The starting design is a nanobody that sits against a largely helical face of a bacterial Hpt domain-containing protein, using all three CDRs and part of its framework. Every structure and outcome described here is a model's prediction, plausible but untested by experiment.

Target sequence: MDLKELGENLGLELDEFVEIVKLFVSTADSDIEKIKNAIWKKDAESASEAAHSLKGSAGNLGFMEMSDIALNAEKNASDNNLTGFEDVTKILTEKLNEVKSLLQKL

Starting nanobody, numbered sequentially along the chain: QVQLQESGGGLVQPGGSLRLSCAASGSISDYTAIGWYRQVPGKERELVATITTDNDASFADSARGRFTISRGNAKNTVYLQMNNLKPEDTAVYYCWSFNLGGPARRTWGQGTQVTVSS

Here is the predicted structure of the unmutated complex.
């Protein structure tokens, strides 16, 4: 994963893209927490909405692995199926930590 | 769509201060970044500062320590407080925004002139 290359695909210099990625990290943390809360409350609608938001933001920046995971989560939640979502949130958190690590190396 | 309107530019002496305002309207959400660029005529634009909806702020090296960025009540207004101004801070200052939930494009304001005369 190369933040400079991802930013260039959006017409952004690296310093500009880094600021957008910081926003993404903050909103992705929030979306993952919303999914965790939805699991606890058995609220599939809230899980689907948070997954939809994470899918969109990750996809717009080119974090396609996270976007694809979030898409599948959105679909399952829209069918009122939260089976395996604890594992989904763990995987999403691991992917987000990889992005955070890239920011720290700058 | 987000619409941006800057104000607060003007003429100041070196060492002086100005406070720029950016009024944002339209679709502002937790997925929106707002910030400031500046452009000296004949040079490329320079990112000055950014603030997120949860008030995380970042600054270019040239601005660090002298400028602060903040959000107003209702989070639709962003301020750039510029202190200890120097002639090299003379530029047109543009508010800009980016929305993670929409098309990956920046939105720009009209710009406000800041002039620091020696």
């Amino acid at each position: 994963m190369d933040l400079k290359e991802l930013g260039e695909n959006l017409g952004l210099e690296l310093d500009e893209f880094v600021e957008i990625v910081k926003l993404f990290v903050s909103t992705a943390d929030s979306d993952i927490e919303k999914i965790k809360n939805a699991i606890w409350k058995k609220d599939a609608e809230s899980a689907s909405e948070a997954a939809h938001s994470l899918k969109g933001s990750a996809g717009n920046l080119g974090f396609m692995e996270m976007s694809d995971i979030a898409l599948n989560a959105e679909k399952n939640a829209s069918d009122n199926n939260l089976t395996g979502f604890e594992d989904v949130t763990k995987i999403l958190t691991e992917k987000l930590n990889e992005v955070k690590s890239l920011l720290q190396k700058l | 769509q987000v619409q941006l309107q800057e104000s607060g530019g003007g003429l100041v002496q070196p060492g002086g201060s100005l406070r720029l305002s950016c009024a944002a309207s339209g679709s502002i959400s937790d997925y929106t970044a707002i910030g400031w660029y500046r452009q000296v005529p004949g040079k490329e634009r320079e990112l000055v500062a950014t603030i997120t909806t949860d008030n995380d702020a970042s600054f270019a090296d040239s601005a660090r320590g002298r400028f602060t960025i903040s959000r107003g009540n209702a989070k639709n207004t962003v301020y750039l407080q510029m202190n200890n101004l120097k002639p090299e801070d003379t530029a047109v200052y543009y508010c800009w925004s980016f929305n993670l939930g929409g098309p990956a494009r920046r939105t720009w304001g009209q710009g406000t002139q800041v002039t620091v005369s020696s």

In CDR3, Trp96, Phe98 and Leu100 cover a hydrophobic patch formed by the target's Ile20, Leu23, Phe24 and Leu61, while the loop's backbone hydrogen-bonds to target Asn60. Tyr31 in CDR1 reaches the target's Thr27 and Asp31, CDR2 lies along its Glu19, Leu23 and Ser26, and the binder's Tyr37, Arg45 and Arg106 gather around target Glu16.

The first design combines Gly101His and Gly102Ser in CDR3, and predicted binding is improved. Gly101 only grazes the target's Asn60, whereas the histidine lies against its Ser53, Gly56 and Ser57 and hydrogen-bonds to the Ser53 backbone. Small helix residues like these leave a shallow surface that can suit a flat ring. Ser102 gives up glycine's backbone bond to Asn60. The pair, whose effects this design cannot separate, is carried forward as the current lead.

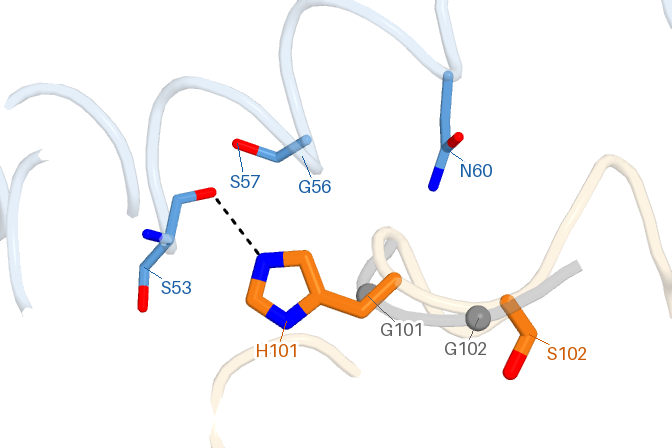
Gly101His and Gly102Ser beside target Ser53, Gly56, Ser57 and Asn60, with old side chains in gray, new ones in orange and target residues in blue. Dashes in these pictures mark polar contacts in a single prediction; the discussion ignores those that don't recur across predictions.

With Ser58Tyr in CDR2, the modelled interaction gets weaker. The serine hydrogen-bonds to the target's Glu19 and Lys22, while tyrosine merely rests against Glu19. A bulky ring seems poorly suited to this charged spot.

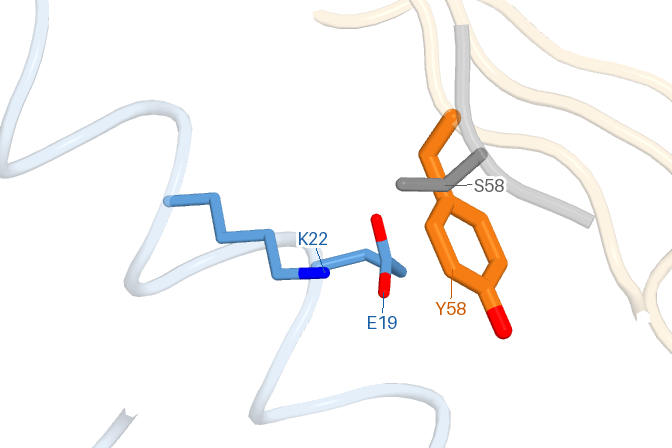
Ser58Tyr with target Glu19 and Lys22.

Ser58Asn is expected to give a weaker binder than the current lead. Although polar, asparagine reproduces neither of serine's hydrogen bonds and only brushes target Glu19 and Lys22. Size may matter more here than polarity, and Ser58 stays.

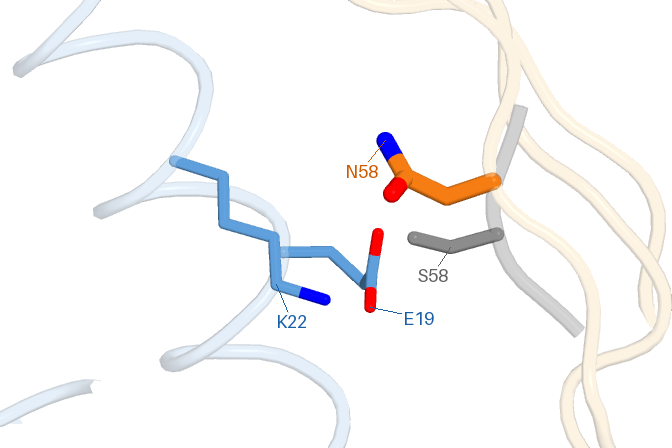
Ser58Asn with target Glu19 and Lys22.

Next comes Leu100Phe in CDR3, and predicted binding is greatly reduced. Phenylalanine keeps leucine's contacts with the target's Leu23, Phe24, Ser57, Asn60 and Leu61 but loses Thr27. The binder's neighbouring His101 also comes away from target Gly56 and Ser57, suggesting that the larger ring fits at the expense of the adjacent residue.

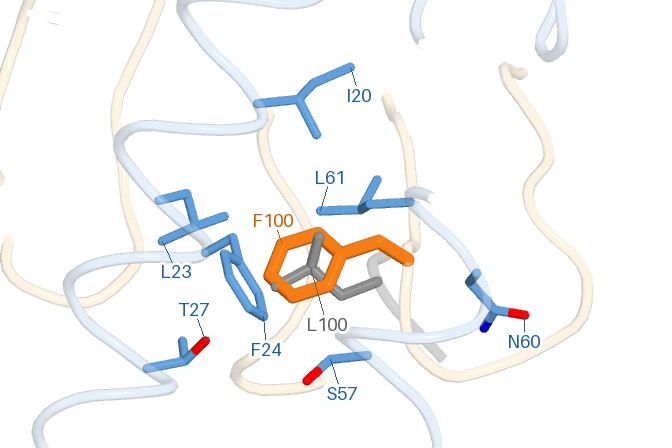
Leu100Phe among target Ile20, Leu23, Phe24, Thr27, Ser57, Asn60 and Leu61.

Pairing Tyr31His in CDR1 with Ser102Arg in CDR3 makes the modelled interaction much weaker. The shorter histidine still touches target Thr27 but lacks tyrosine's hydrogen bond to target Asp31. Arg102, like the serine, hardly meets the target's Asn60. The lost bond is a plausible cost, though either substitution could be responsible.

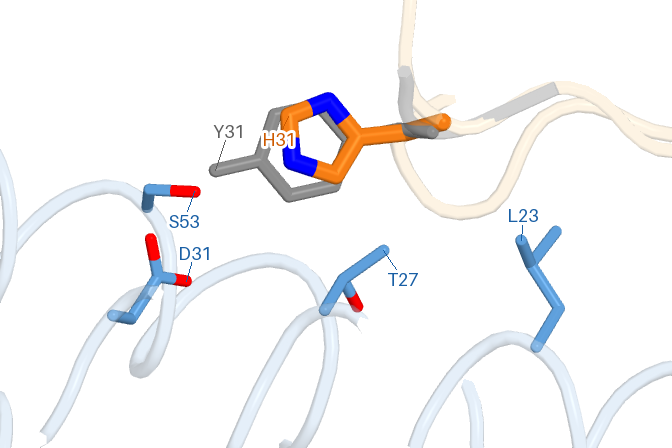
Tyr31His with target Leu23, Thr27, Asp31 and Ser53.

Ser102Asn on its own leaves predicted binding essentially unchanged. Both side chains make only glancing contact with target Asn60, and a new contact between the binder's Pro103 and target Leu10 brings no evident benefit. The current lead keeps its serine.

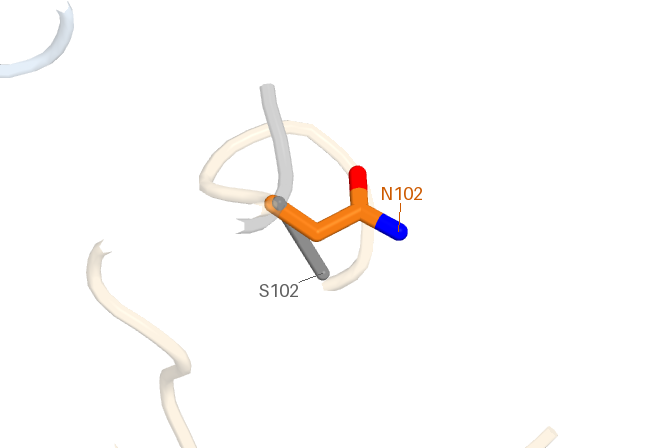
Ser102Asn, with no target residue close enough to be drawn.

In CDR1, Ala33Gly reduces predicted binding. Alanine and glycine alike only skim the target's Leu23, and the binder's Phe98 actually gains contact with it, so the contacts do not explain the decline. Removing the methyl group may leave empty space or loosen the loop.

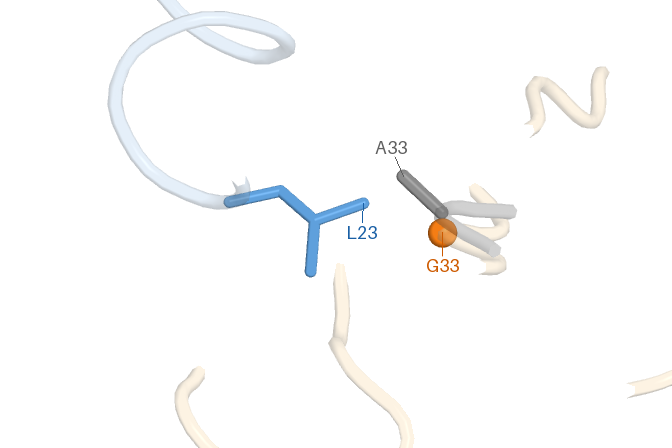
Ala33Gly near target Leu23.

The design carrying Ala33Leu is expected to be a stronger binder. Where alanine scarcely reaches target Leu23, leucine settles against the target's Glu19 and Ile20. It probably fills space at the edge of the hydrophobic patch, meeting the isoleucine and the nonpolar stem of the glutamate, which would also fit the result with glycine. This becomes the current lead.

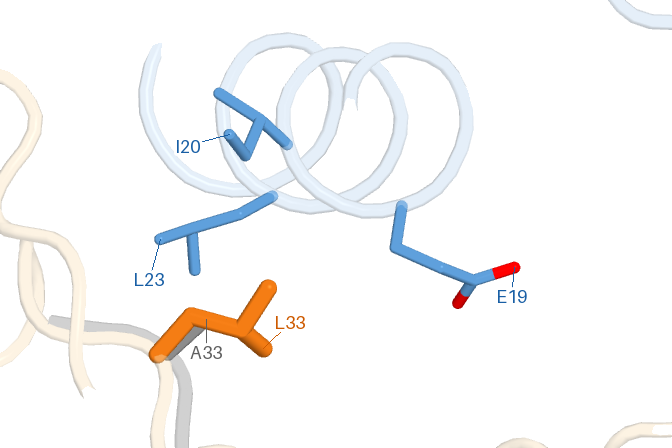
Ala33Leu with target Glu19, Ile20 and Leu23.

One position earlier, Thr32Ile sharply reduces predicted binding. Isoleucine makes fuller contact with target Leu23 than threonine does, but over in CDR3, His101 loses touch with target Gly56. The extra bulk may shift how the nanobody sits, although the contacts alone hardly account for so large a drop.

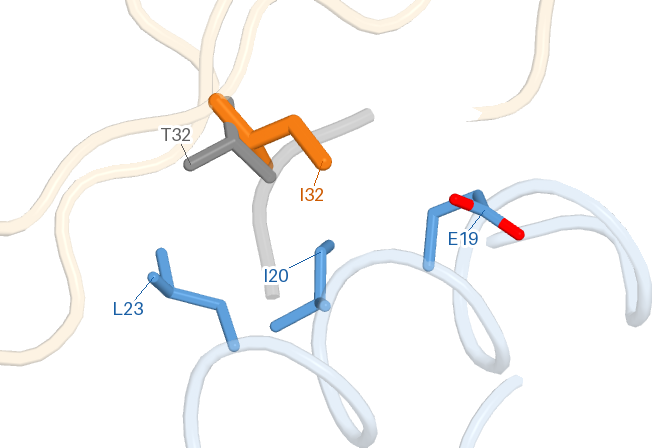
Thr32Ile with target Glu19, Ile20 and Leu23, the old binder laid onto the new pose.

With Ser58Gly, the modelled interaction stays about the same. In the current lead, serine hydrogen-bonds to target Glu19 but no longer to Lys22, and glycine drops that remaining bond at no apparent cost. This suggests that tyrosine and asparagine suffered more from their size than from lost bonds, though they were tried on an earlier lead. Ser58 is retained.

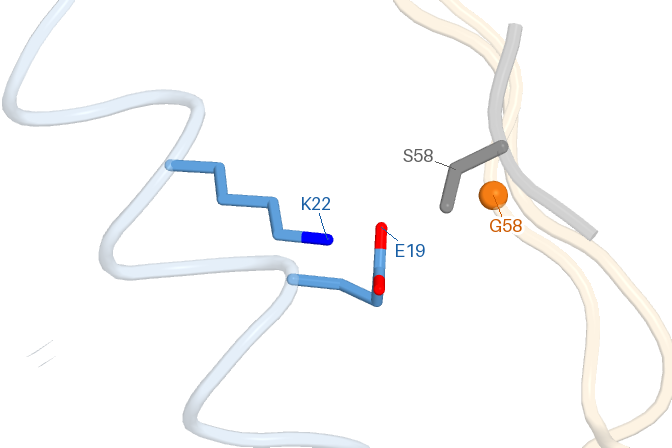
Ser58Gly with target Glu19 and Lys22.

Ser102Gly restores the starting residue, and predicted binding is improved. The backbone hydrogen bond to target Asn60 returns, perhaps because glycine allows a turn that serine and asparagine disfavor. In the framework, Arg45 gains a hydrogen bond to the target's Gly11 backbone, and both Arg45 and Leu47 close in on target Glu16, while the binder's Leu100 and Pro103 give up contacts with target Thr27 and Asn60, respectively. This is now the current lead, and it implies that the first design's gain came from His101.

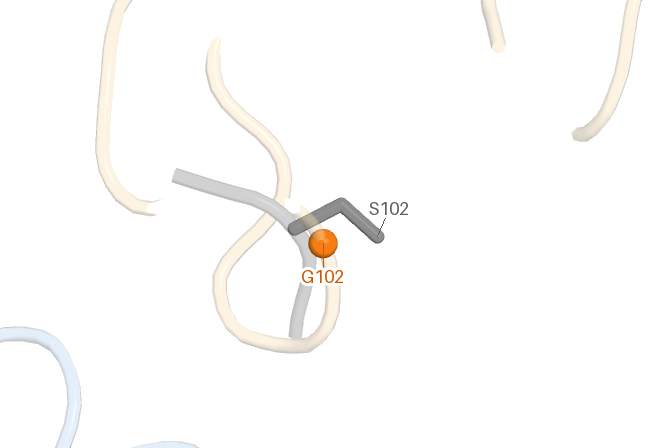
Ser102Gly, with no target residue near enough to be shown.

A design with both Ser58Lys and Ala104Leu is expected to be a much weaker binder. Lys58 lies against target Glu19 without forming a salt bridge or keeping serine's hydrogen bond. In CDR3, Leu104 adds target Leu10 to alanine's contact with Asn60. Meanwhile, the binder's Arg45 loses its bond to target Gly11 and its close fit against Glu16. Either larger side chain might disturb the pose, and relief of the like-charge approach between binder Glu44 and target Glu13 does not compensate.

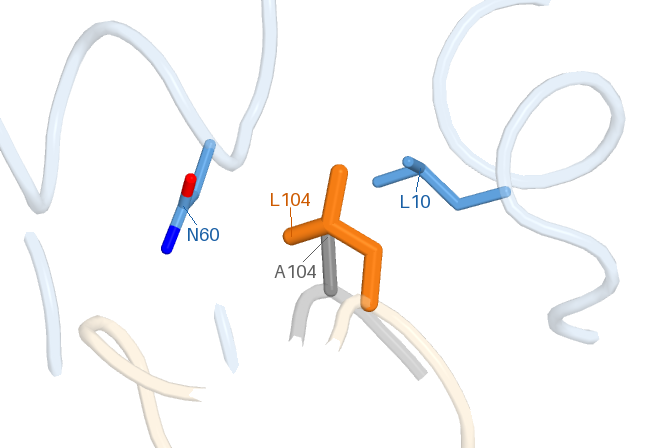
Ala104Leu with target Leu10 and Asn60.

When Tyr31Lys is combined with Ala104Asn, the modelled interaction gets much weaker. Lysine looks well placed, keeping tyrosine's contact with target Thr27, forming a salt bridge with target Asp31 and hydrogen-bonding to Ser53. Asn104, however, loses alanine's contact with target Asn60, and the binder's Arg45 and Leu47 loosen their hold around target Gly11 and Glu16. The blame cannot be divided, but a new salt bridge evidently does not guarantee a gain.

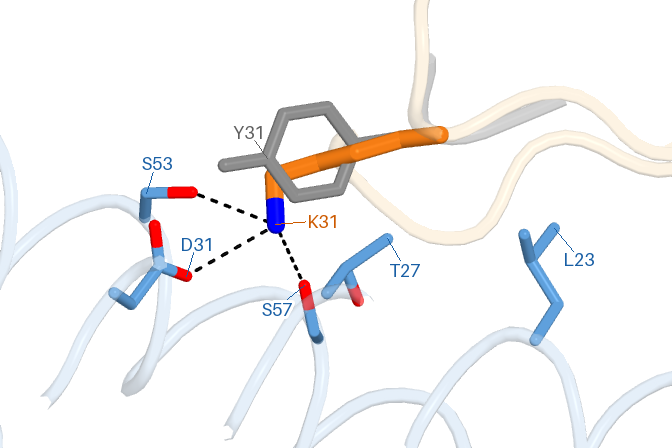
Tyr31Lys with target Leu23, Thr27, Asp31, Ser53 and Ser57.

Predicted binding is reduced by Arg106His, toward the end of CDR3. Both residues rest on the target's Leu12, but with histidine the binder's Arg45, Leu47 and Thr50 lose packing against target Glu16, Asp15 and Glu19, respectively. Arginine's reach and positive charge probably suit this acidic stretch better than a short, mostly neutral ring.

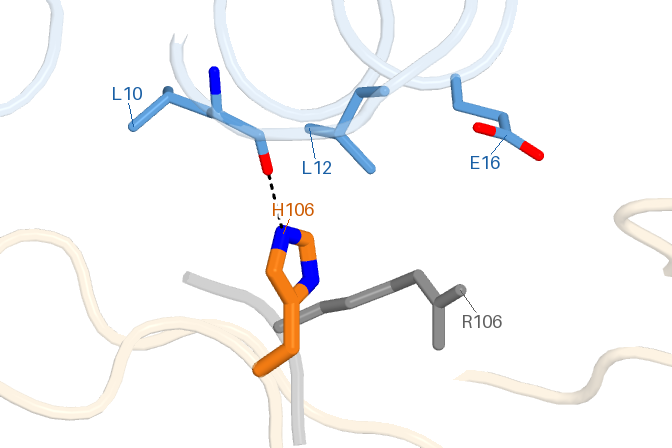
Arg106His with target Leu10, Leu12 and Glu16.

Tyr31His together with His101Arg is expected to give a weaker binder. His31 stays on target Thr27 and trades tyrosine's hydrogen bond with target Asp31 for one with Ser53. Arg101 still touches Ser53 but loses the bond to its backbone and the contacts with target Gly56 and Ser57. A flexible chain may cover this shallow surface less well than a ring, though neither substitution is isolated here.

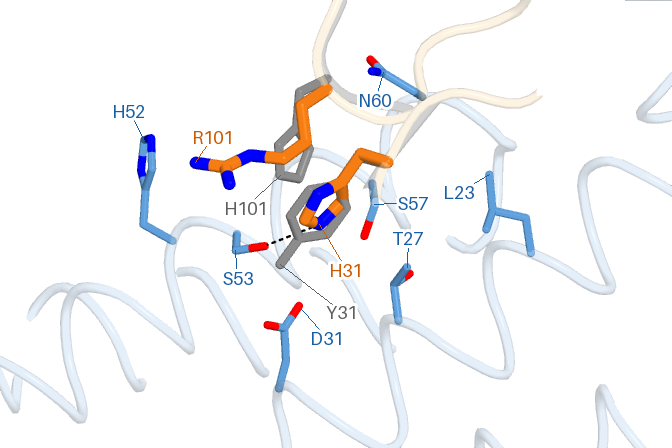
His101Arg and Tyr31His with target Leu23, Thr27, Asp31, His52, Ser53, Ser57 and Asn60.

The modelled interaction gets weaker with Ala57Thr and Ala104Asn. Position 57 in the binder's CDR2 makes no consistent target contact as either residue. Asn104 again leaves target Asn60, and the binder's Arg45 loses its hold on target Gly11 and Glu16, including the salt bridge. The resemblance to the earlier Asn104 design points toward that substitution, without clearing the threonine.

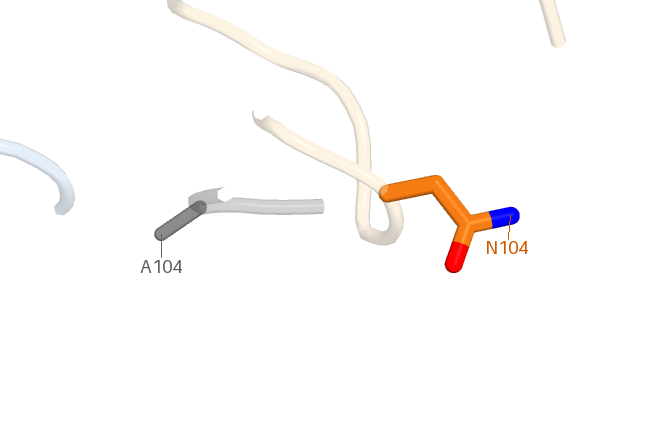
Ala104Asn, with the old binder laid onto the new pose and no target residue close enough to be drawn.

For Leu100Thr, predicted binding is greatly reduced. The backbone hydrogen bond to target Asn60 survives, but the short, polar side chain loses leucine's packing against the target's Leu23, Phe24, Ser57 and Leu61. The binder's Arg45 also releases target Gly11 and Glu16. Leucine's burial in the hydrophobic patch appears to anchor the wider interface.

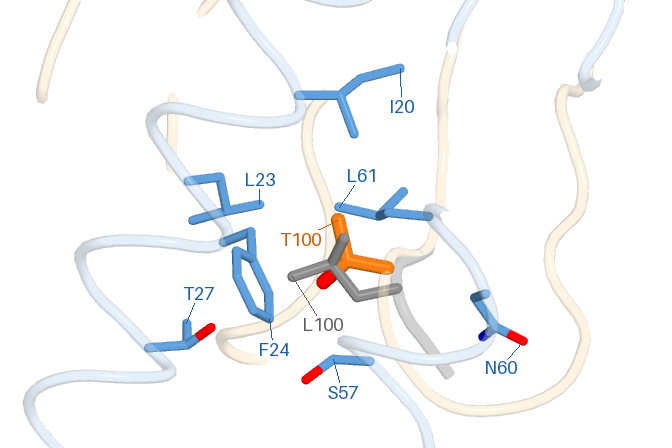
Leu100Thr among target Ile20, Leu23, Phe24, Thr27, Ser57, Asn60 and Leu61.

Leu100Phe, now tried with Leu33 and Gly102 in place, makes the modelled interaction weaker. The ring keeps leucine's contacts and adds target Ile20. Yet His101 again lifts off the target's Gly56 and Ser57, despite a new hydrogen bond to Ser53, and the binder's Tyr31 loses its bond to target Asp31. Taken with threonine, this suggests a site that needs a hydrophobic residue of about leucine's size and shape.

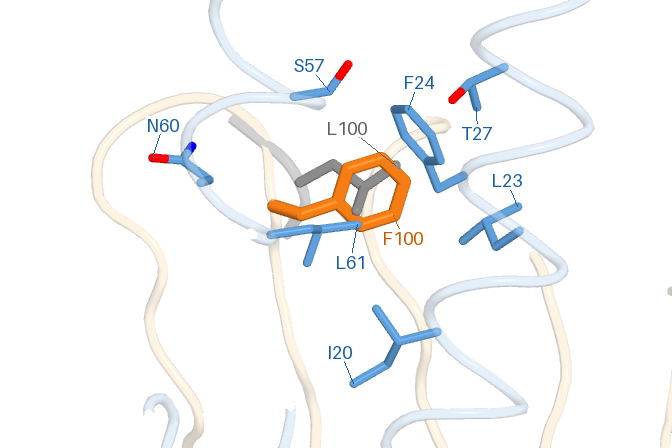
Leu100Phe on the current lead, among target Ile20, Leu23, Phe24, Thr27, Ser57, Asn60 and Leu61.

With Ala104Gln alone, the design is expected to be a weaker binder. Glutamine loses alanine's contact with target Asn60 and finds no stable partner, although the binder's Arg105 picks up a bond to the Asn60 backbone. Framework Arg45 and Leu47 again lose contacts around target Gly11 and Glu16. Arg45 is disturbed in every design that enlarges position 104, so a small residue there probably lets CDR3 and the framework seat together.

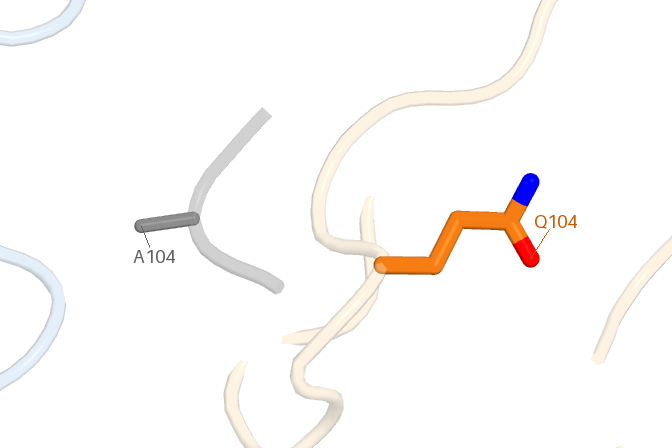
Ala104Gln, with the old binder laid onto the new pose and no target residue near enough to be shown.

The best design overall is the lead established by Ser102Gly, which differs from the start only by Ala33Leu and Gly101His. It is expected to be a much stronger binder than the starting nanobody, and its interface is predicted with confidence.

Final sequence: QVQLQESGGGLVQPGGSLRLSCAASGSISDYTLIGWYRQVPGKERELVATITTDNDASFADSARGRFTISRGNAKNTVYLQMNNLKPEDTAVYYCWSFNLHGPARRTWGQGTQVTVSS

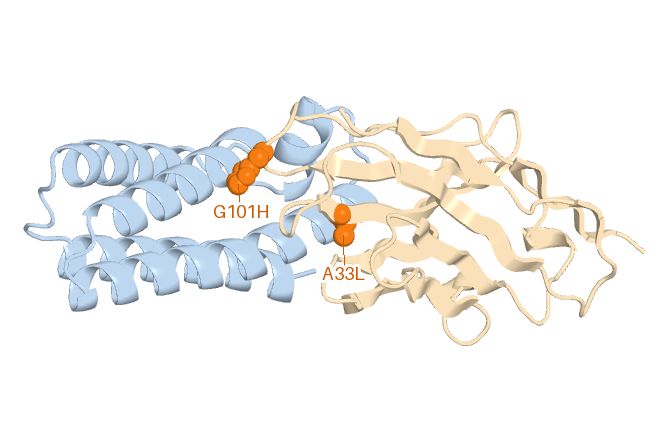
The final complex, with the target in pale blue, the binder in pale orange and the side chains that differ from the start as orange spheres.

Against this target, the predictions favor a closely fitted hydrophobic centre: leucine at binder position 100 on the target's Leu23, Phe24 and Leu61, with Trp96, Phe98 and Leu33 covering target Ile20. Beside it, they favor histidine at 101 lying across the target's Ser53, Gly56 and Ser57, and glycine at 102 for the backbone bond to target Asn60. At the edges, the best design keeps Tyr31 bonded to target Asp31, though that tyrosine is never replaced alone, and sets Arg45 and Arg106 by the target's acidic stretch around Glu16.

The predictions also favor small residues at binder positions 58 and 104, and threonine over isoleucine at 32. They argue against an aromatic ring or a short polar side chain at 100, glycine at 33 and histidine at 106. Above all, they discourage gaining a local contact at the price of pulling the binder's His101 off its helix or its Arg45 away from the target's Gly11 and Glu16.